# Side-chain preferences of a minibinder against a ParB-like nuclease domain

Target sequence: MTKDSDKGHDGNPVLWHGEPEEHDYPAAGRYLSLLTDDARAAAIVESLRLAPVTHHVAKDILRASGLPLLTRDNPHVASDLAKIADGRPLSPVLLVRGDLDAGVAAQIADGYHRVCASYLTDENTDIPVKLVAPIGPGPSRSLEP

Starting binder sequence: QFPPDFTSADHLDQIEFRIRQGQLTDLGGIFRKLWDWAEEAVRRGYLSPDDAYDQLAAIGEQLRRAAQ

A model of the two together, with the target as the first chain:
């Protein structure tokens, strides 16, 4: 099987780094600390550092997060579109899983404008992500086996 | 420790949307956190005091508008 020849990333209009840049993790931590306490935000960031890179398409990321599509009127989306046009790679996106039963949307801890720019290029753009579960409130979480 | 741009536009657009939707309501806590980050960036020399002031003022106006 030759997945490099005609599947997956063939024709992907966006170039990506293989891993997030180191400064992306503290940035994600700052965002998450507005949503939960500092200790949980830090724990989630460490989980993101350790997570493998996987892939999800731009439209699915936006739908799971419940965030609107920002367009080129947004100067940061325009900047990311310019990077795409110049063939400059983007940093992978950092995601935190929501909770479907609780009605909590996924969080784009880092990379919202990059998702929007990718979507505007092609809604099915395959985006490298690190995706982790949120850290629960206490040791009695039922998610443990 | 902090990168030169503590006010990642990515985060600001998300924060604004979450405030507008009522999903994030503690504006005082948010501003205190942003203020603390800006002060640390200035102390470490990553951001000039004038740039920090301008960014915090702009963020404050944007978030207050999103809340009401």
């Amino acid at each position: 099987m030759t997945k490099d020849s005609d599947k997956g990333h063939d024709g992907n209009p966006v170039l990506w780094h293989g891993e997030p840049e180191e400064h992306d993790y503290p940035a994600a931590g700052r965002y998450l600390s507005l949503l939960t306490d500092d200790a949980r935000a830090a724990a989630i960031v460490e989980s993101l550092r350790l997570a493998p890179v996987t892939h999800h398409v731009a439209k699915d990321i936006l739908r799971a997060s419940g965030l609107p599509l920002l367009t080129r009127d947004n100067p940061h989306v325009a900047s990311d579109l310019a990077k795409i046009a110049d063939g400059r790679p983007l940093s992978p996106v950092l995601l935190v899983r929501g909770d479907l039963d609780a009605g909590v949307a996924a969080q784009i801890a880092d990379g919202y404008h990059r998702v929007c720019a990718s979507y505007l290029t092609d809604e099915n753009t395959d985006i490298p992500v690190k995706l982790v579960a949120p850290i629960g409130p206490g040791p009695s979480r039922s998610l443990e086996p | 420790q902090f990168p030169p741009d503590f006010t990642s536009a990515d985060h600001l657009d998300q924060i604004e949307f979450r405030i507008r939707q009522g999903q994030l309501t503690d504006l005082g806590g948010i501003f205190r956190k942003l203020w603390d980050w800006a002060e640390e960036a200035v102390r470490r020399g990553y951001l000039s005091p004038d740039d920090a002031y301008d960014q915090l003022a702009a963020i404050g106006e944007q978030l207050r508008r999103a809340a009401q």

The target was a ParB-like nuclease domain-containing protein from Actinomycetes. Its site comprised a helical stretch bearing Arg30, Tyr31, Leu34 and Asp38, a loop bearing Leu67 and Pro68, and a strand leading through Ile108 to Tyr112 and His113. The 68-residue minibinder met this surface mainly with its first helix, assisted by its second helix and loops. All structures and outcomes described here were computed, and remain unverified predictions. Each candidate was made from, and compared with, the current lead, initially the starting design. Changes always refer to binder residues.

(1) With Thr7→Leu/Gln14→Ile, the binder was predicted to bind far more tightly. Loop residue 7, previously without steady contact, now packed against target Leu34. In the first helix, Ile14 gave up the glutamine's hydrogen bonds to target Tyr31 and the Ile108 backbone, but still nestled among Tyr31, Leu67, Ile108 and Tyr112. Both changes plausibly buried more nonpolar surface, although their shares could not be separated. Both were carried forward.

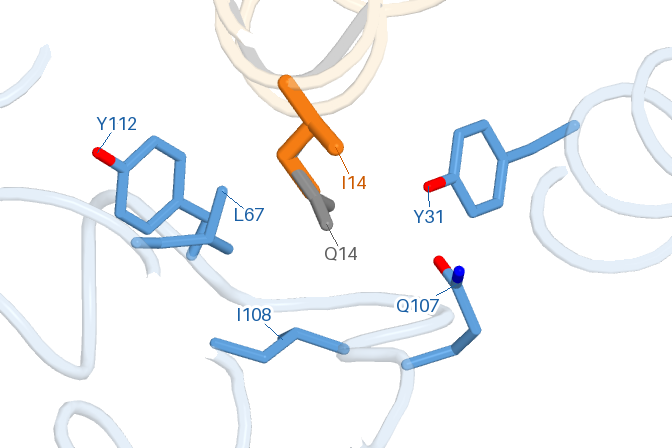
Gln14→Ile among target Tyr31, Leu67, Ile108 and Tyr112, with the old side chain gray, the new one orange and target residues blue. The close-ups each come from a single predicted structure, whose polar contacts are dashed; the text follows the consensus of the predictions, so the two can differ.

(2) The predicted outcome for Pro3→Leu/Ile14→Glu was a loss. Neither loop residue at position 3 engaged the target steadily. Glu14 restored the hydrogen bonds glutamine had made, but these probably failed to repay the cost of placing a charge among hydrophobic side chains.

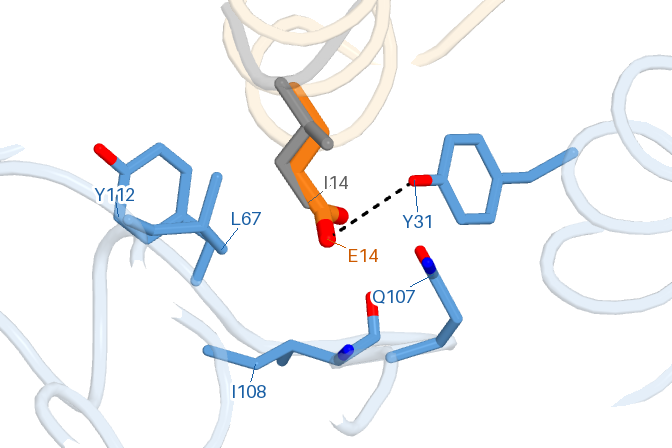
Ile14→Glu beside target Tyr31, Leu67, Ile108 and Tyr112.

(3) Phe6→Trp/Lys33→Ser left modelled affinity about where it was, and the lead was retained. Loop residue 6 lost its backbone hydrogen bond to target Arg30. In the second helix, Ser33 lost the lysine's salt bridge to target Asp38 and only grazed Leu34. These polar links may have been worth little, as is common where water competes for them.

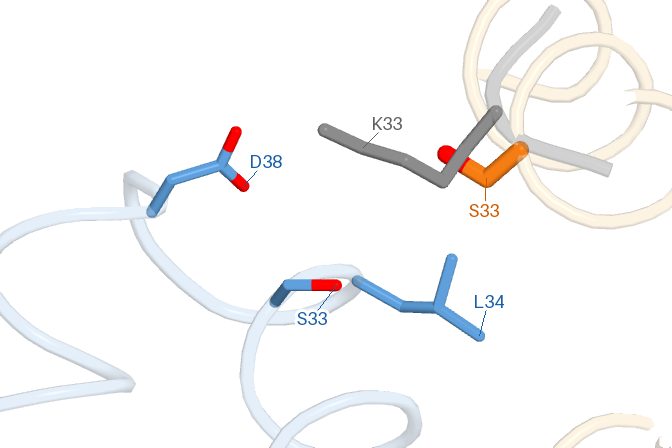
Lys33→Ser beside target Ser33, Leu34 and Asp38.

(4) In the Phe17→His/Trp37→Leu variant, the computed association was stronger than in the current lead. His17, in the first helix, rested on target Leu67 and Pro68 as phenylalanine had. Leu37, in the second, kept contact with target Arg30 but left Leu34, against which the binder's own Leu34 now packed. The smaller side chain may have let this helix settle closer. Both changes entered the lead.

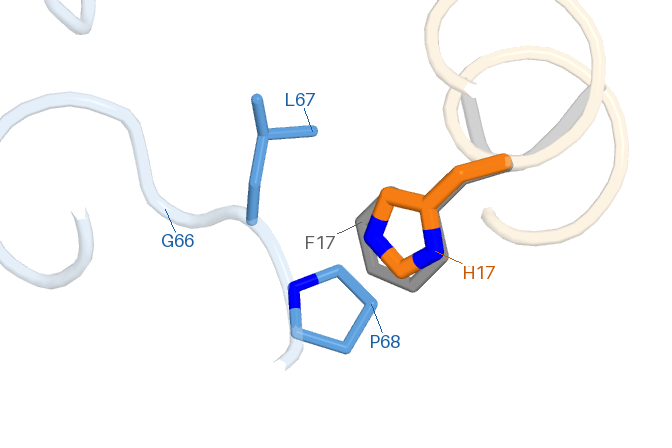
Phe17→His beside target Gly66, Leu67 and Pro68.

(5) His11→Asn/His17→Phe was expected to loosen binding. His11, in the first helix, had packed against target Ala27 and Tyr31 and hydrogen-bonded to the Ala109 backbone, whereas the smaller asparagine kept only Tyr31. Restoring Phe17 altered no contacts, which pointed tentatively to position 11.

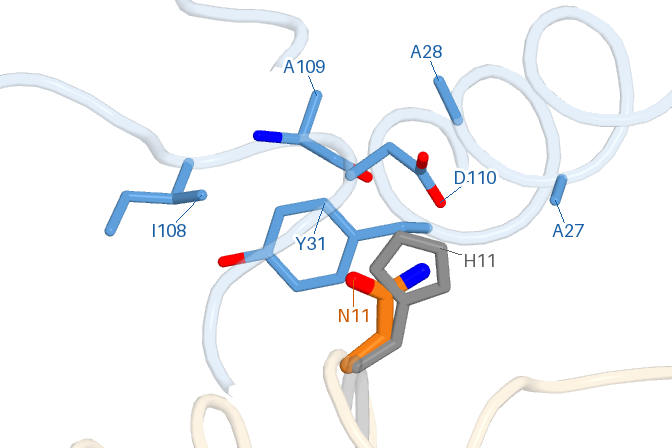
His11→Asn beside target Ala27, Tyr31 and Ala109.

(6) For Ile30→Val/Leu37→Trp, the prediction was again a loss. Either residue at position 30, in the second helix, merely brushed target Leu34. Trp37 regained that leucine, but the binder's Leu34 lost it, and binder Leu24 lost target Leu35. The bulky ring appeared to gain its contact at its neighbours' expense.

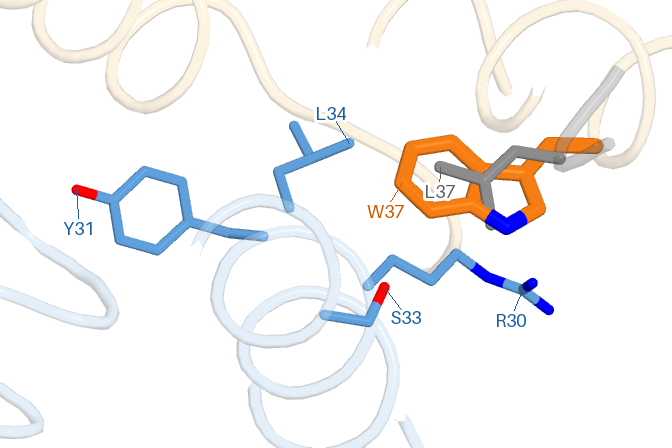
Leu37→Trp beside target Arg30 and Leu34.

(7) Pro3→Val/His11→Asn weakened predicted affinity. The previously uninvolved position 3 now just reached target His76, while Asn11 again lost target Ala27 and Ala109. New hydrogen bonds from binder Asp10 to target His113 evidently did not compensate.

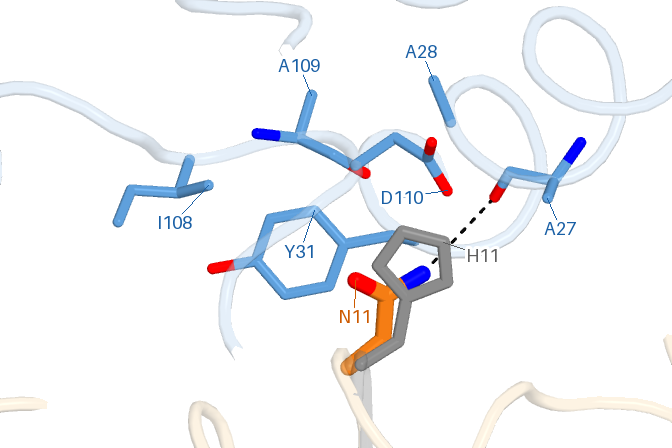
His11→Asn near target Ala27, Tyr31 and Ala109.

(8) In the His11→Asn/Lys33→Arg variant, modelled binding was weaker than in the current lead. Arg33 exchanged the salt bridge to target Asp38 for a hydrogen bond to the Ser33 backbone. Asn11 kept its bond to target Ala109 this time, yet still lost Ala27. That loss was common to every Asn11 candidate, suggesting that the histidine ring mattered for its packing, although it was never changed alone.

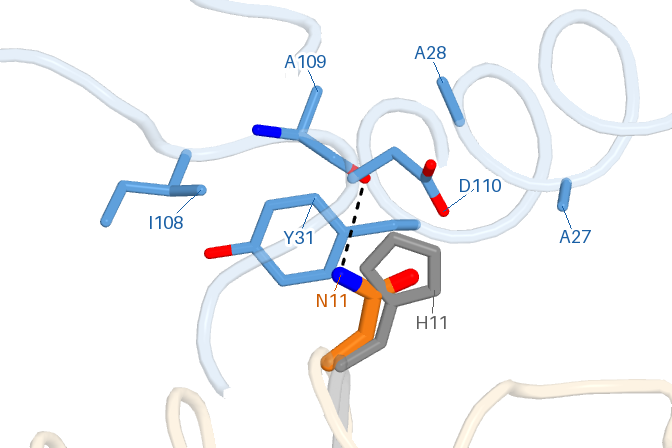
His11→Asn with target Ala27, Tyr31, Ile108 and Ala109.

(9) With Ala9→Tyr/Asp10→Phe, the binder was predicted to bind far more loosely, and could not be placed reliably on the target. In the lead's first helix, Ala9 lay against target His76, and Asp10 hydrogen-bonded to the backbone of target Gly111 and Tyr112, despite the like charge of nearby Asp110. Aromatic rings probably crowded this spot, and a phenylalanine side chain cannot accept such bonds.

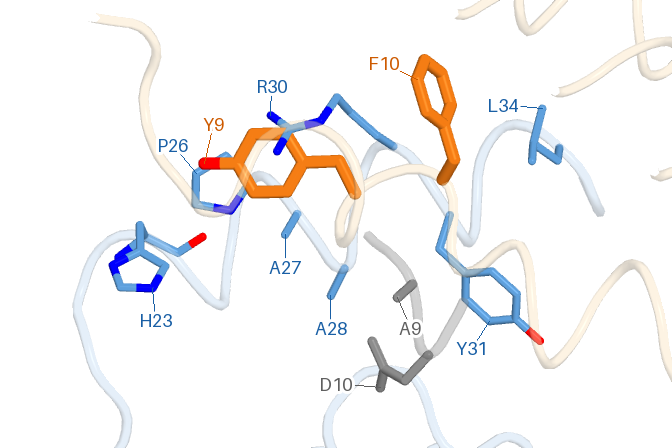
Ala9→Tyr/Asp10→Phe laid onto the earlier design's pose, with target Ala27, Arg30, Tyr31 and Leu34.

(10) The computed outcome for Ile14→Leu/Glu40→Asp was a large loss. Position 40, in the second helix, had no steady target contact before or after. Leu14 kept target Tyr31, Leu67 and Tyr112 but lost Ile108. Since leucine and isoleucine are isomers, the pocket seemed to select for shape as well as hydrophobicity.

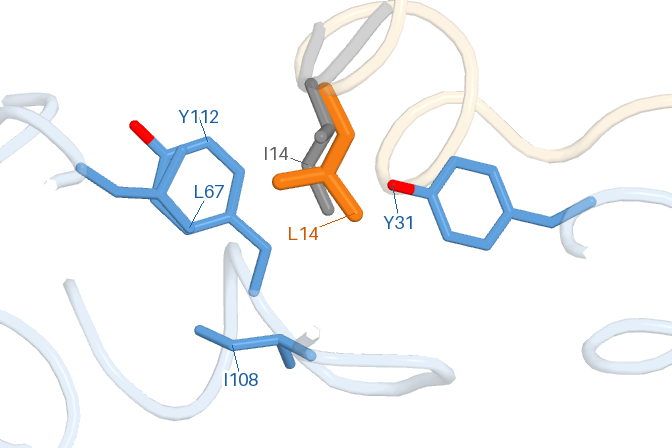
Ile14→Leu among target Tyr31, Leu67, Ile108 and Tyr112.

(11) Asp5→Glu/Leu37→Ala sharply reduced expected affinity. Both acids at loop position 5 only skimmed target Arg30. Ala37 no longer reached that arginine, and binder Ile15 lost target Leu34, though Lys33 gained backbone hydrogen bonds. Together with the tryptophan result, this suggested that position 37 needed intermediate bulk.

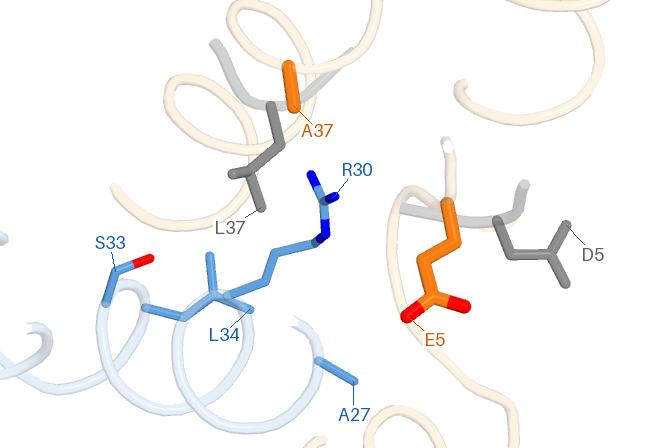
Asp5→Glu/Leu37→Ala near target Arg30, Ser33 and Leu34.

(12) In the Ile14→Val/Leu24→Phe variant, the predicted association was much weaker. Phe24, in a loop, packed against target Leu35 just as leucine had. Val14, one carbon shorter than isoleucine, lost target Ile108 and probably left the pocket underfilled.

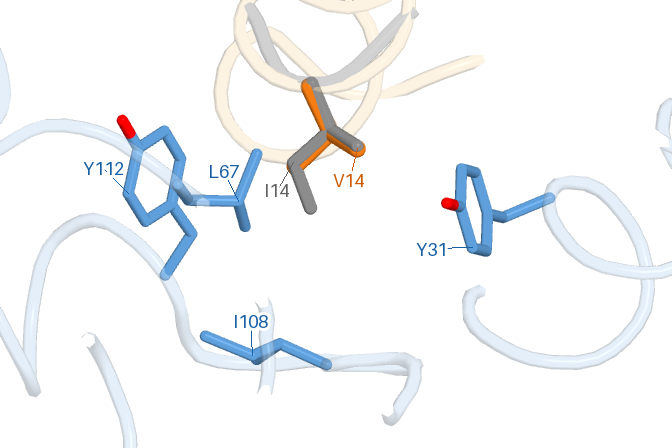
Ile14→Val among target Tyr31, Leu67, Ile108 and Tyr112.

(13) Arg18→Leu/Leu37→Lys was modelled as binding much more loosely. Arg18, in the first helix, had lain along target Leu67 and hydrogen-bonded to the Ser65 backbone. Leucine did neither, making only glancing contact with target Tyr31, Leu35 and Gln107. Lys37 left target Arg30, possibly through charge repulsion, and scarcely met Ser33. Either change could have been responsible.

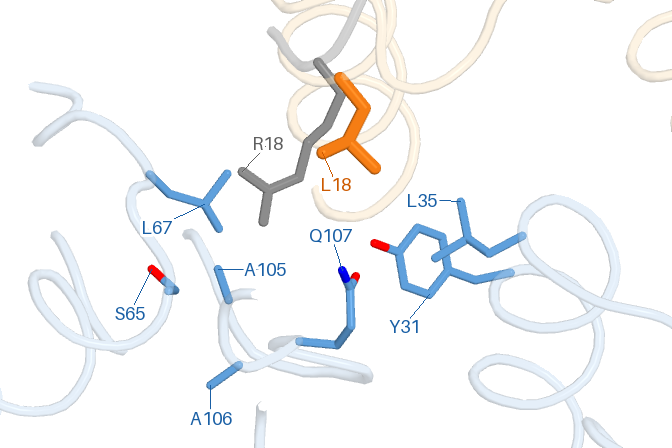
Arg18→Leu near target Tyr31, Leu35, Ser65, Leu67 and Gln107.

(14) The predicted outcome for Pro4→Tyr/Asp36→Glu was a gain. Neither position had previously made steady contact. Tyr4 extended from its loop to hydrogen-bond with target Arg30, while Glu36, in the second helix, approached the like-charged target Asp38. The tyrosine was the likelier source of the benefit, though this was not isolated. Both changes were carried forward.

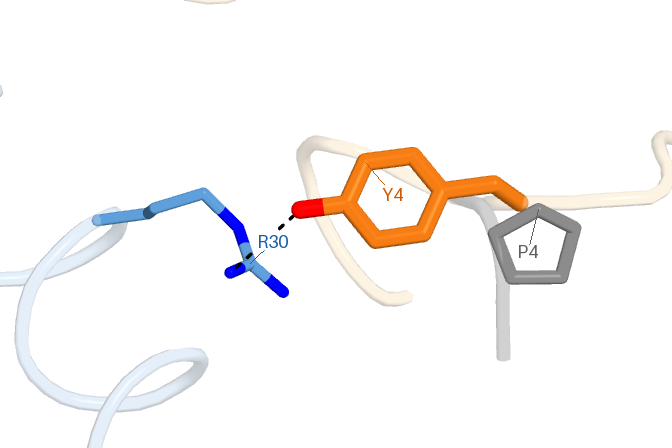
Pro4→Tyr beside target Arg30.

(15) Leu7→Phe/Arg18→Glu lowered computed affinity. Phe7 packed against target Tyr31 and Leu34, as Leu7 did in the current lead. Glu18 lost target Ser65 and Leu67 and made only the marginal contacts seen with leucine. Arginine's length and its ability to donate hydrogen bonds therefore seemed well suited to this edge of the site.

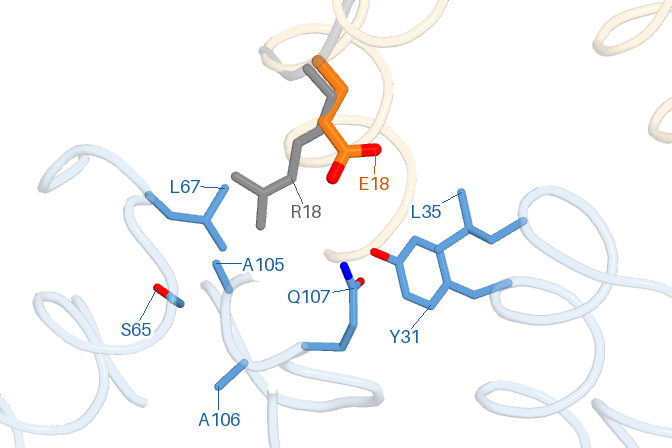
Arg18→Glu near target Tyr31, Ser65, Leu67 and Gln107.

(16) In the Phe6→Leu/Ile14→Phe variant, modelled binding was far weaker. Residue 6 lost its backbone hydrogen bond to target Arg30. Phe14 kept target Tyr31 and Leu67 but met Gln107 in place of Ile108 and Tyr112, and binder Arg18 ceased to pack on target Leu67. The ring was probably too large for the pocket.

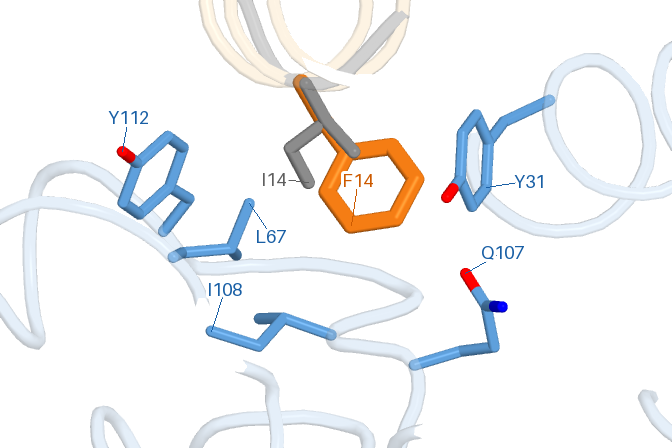
Ile14→Phe among target Tyr31, Leu67, Gln107, Ile108 and Tyr112.

(17) With Phe6→Gln/Ile14→Val, the binder was expected to hold the target far more loosely. Val14 again missed target Ile108. The binder's N-terminal loop also slackened, as residues 4 and 6 lost their hydrogen bonds to target Arg30 and Leu7 left target Leu34. New hydrogen bonds from the first helix apparently did not offset these losses.

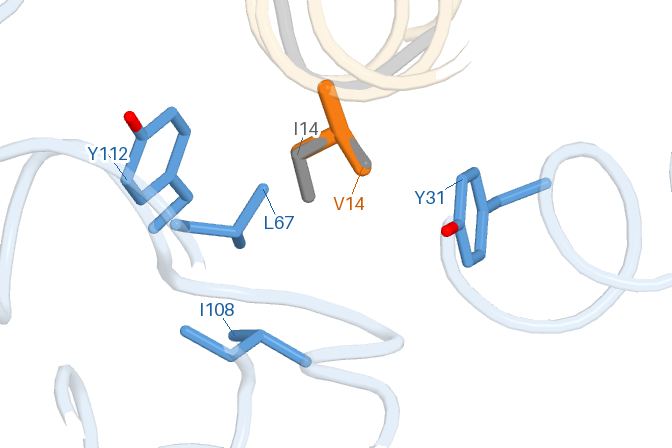
Ile14→Val near target Tyr31, Leu67, Ile108 and Tyr112.

(18) For Lys33→Leu/Leu34→Asn, the prediction was a large loss, with no dependable binding arrangement. In the lead, both binder residues had packed against target Leu34, and Lys33 had paired with target Asp38. Because losing that salt bridge had been tolerated earlier, suspicion fell on the polar Asn34, which may have disrupted hydrophobic packing or the second helix itself.

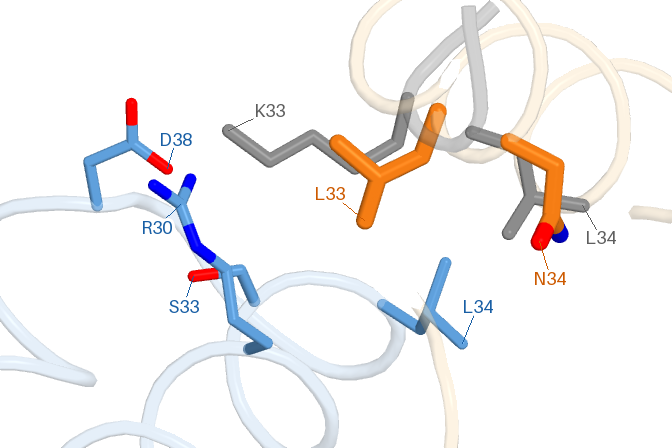
Lys33→Leu/Leu34→Asn with target Arg30, Ser33, Leu34 and Asp38.

The best design overall was candidate 14, carrying Pro4→Tyr/Thr7→Leu/Gln14→Ile/Phe17→His/Asp36→Glu/Trp37→Leu. It was predicted to bind far better than the starting design, with a confidently modelled interface.

Final binder sequence: QFPYDFLSADHLDIIEHRIRQGQLTDLGGIFRKLWELAEEAVRRGYLSPDDAYDQLAAIGEQLRRAAQ

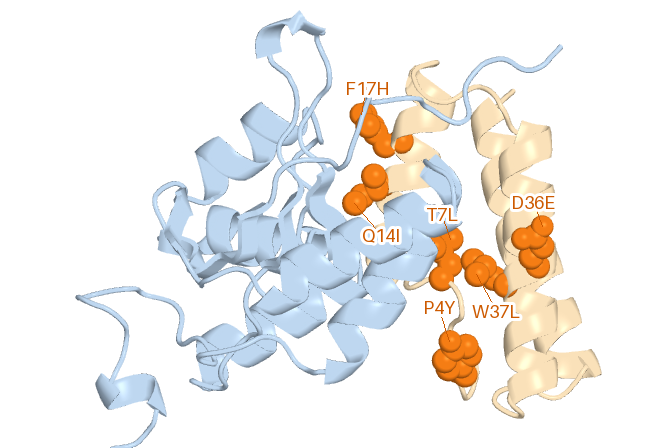
The final complex, with the target pale blue, the binder pale orange and side chains differing from the start shown as orange spheres.

Although changes always came in pairs, the predictions most consistently favoured isoleucine at binder position 14, filling the pocket of target Tyr31, Leu67, Ile108 and Tyr112. Around it, they favoured histidine at 11 against target Ala27 and Tyr31, and arginine at 18 reaching the target Ser65 backbone. Position 17 needed to cover target Leu67 and Pro68, with histidine perhaps preferable to phenylalanine. Leucines at binder positions 7, 34 and 37 suited the target surface around Leu34 and Arg30, and Tyr4 offered that arginine a hydrogen bond. Ala9 and Asp10 appeared best left small and polar, respectively, while Lys33's salt bridge seemed dispensable. The predictions argued against polar, smaller, bulkier or differently branched residues at 14, aromatic rings at 9 and 10 together, shorter side chains at 11 or 18, asparagine at 34, and tryptophan, alanine or lysine at 37.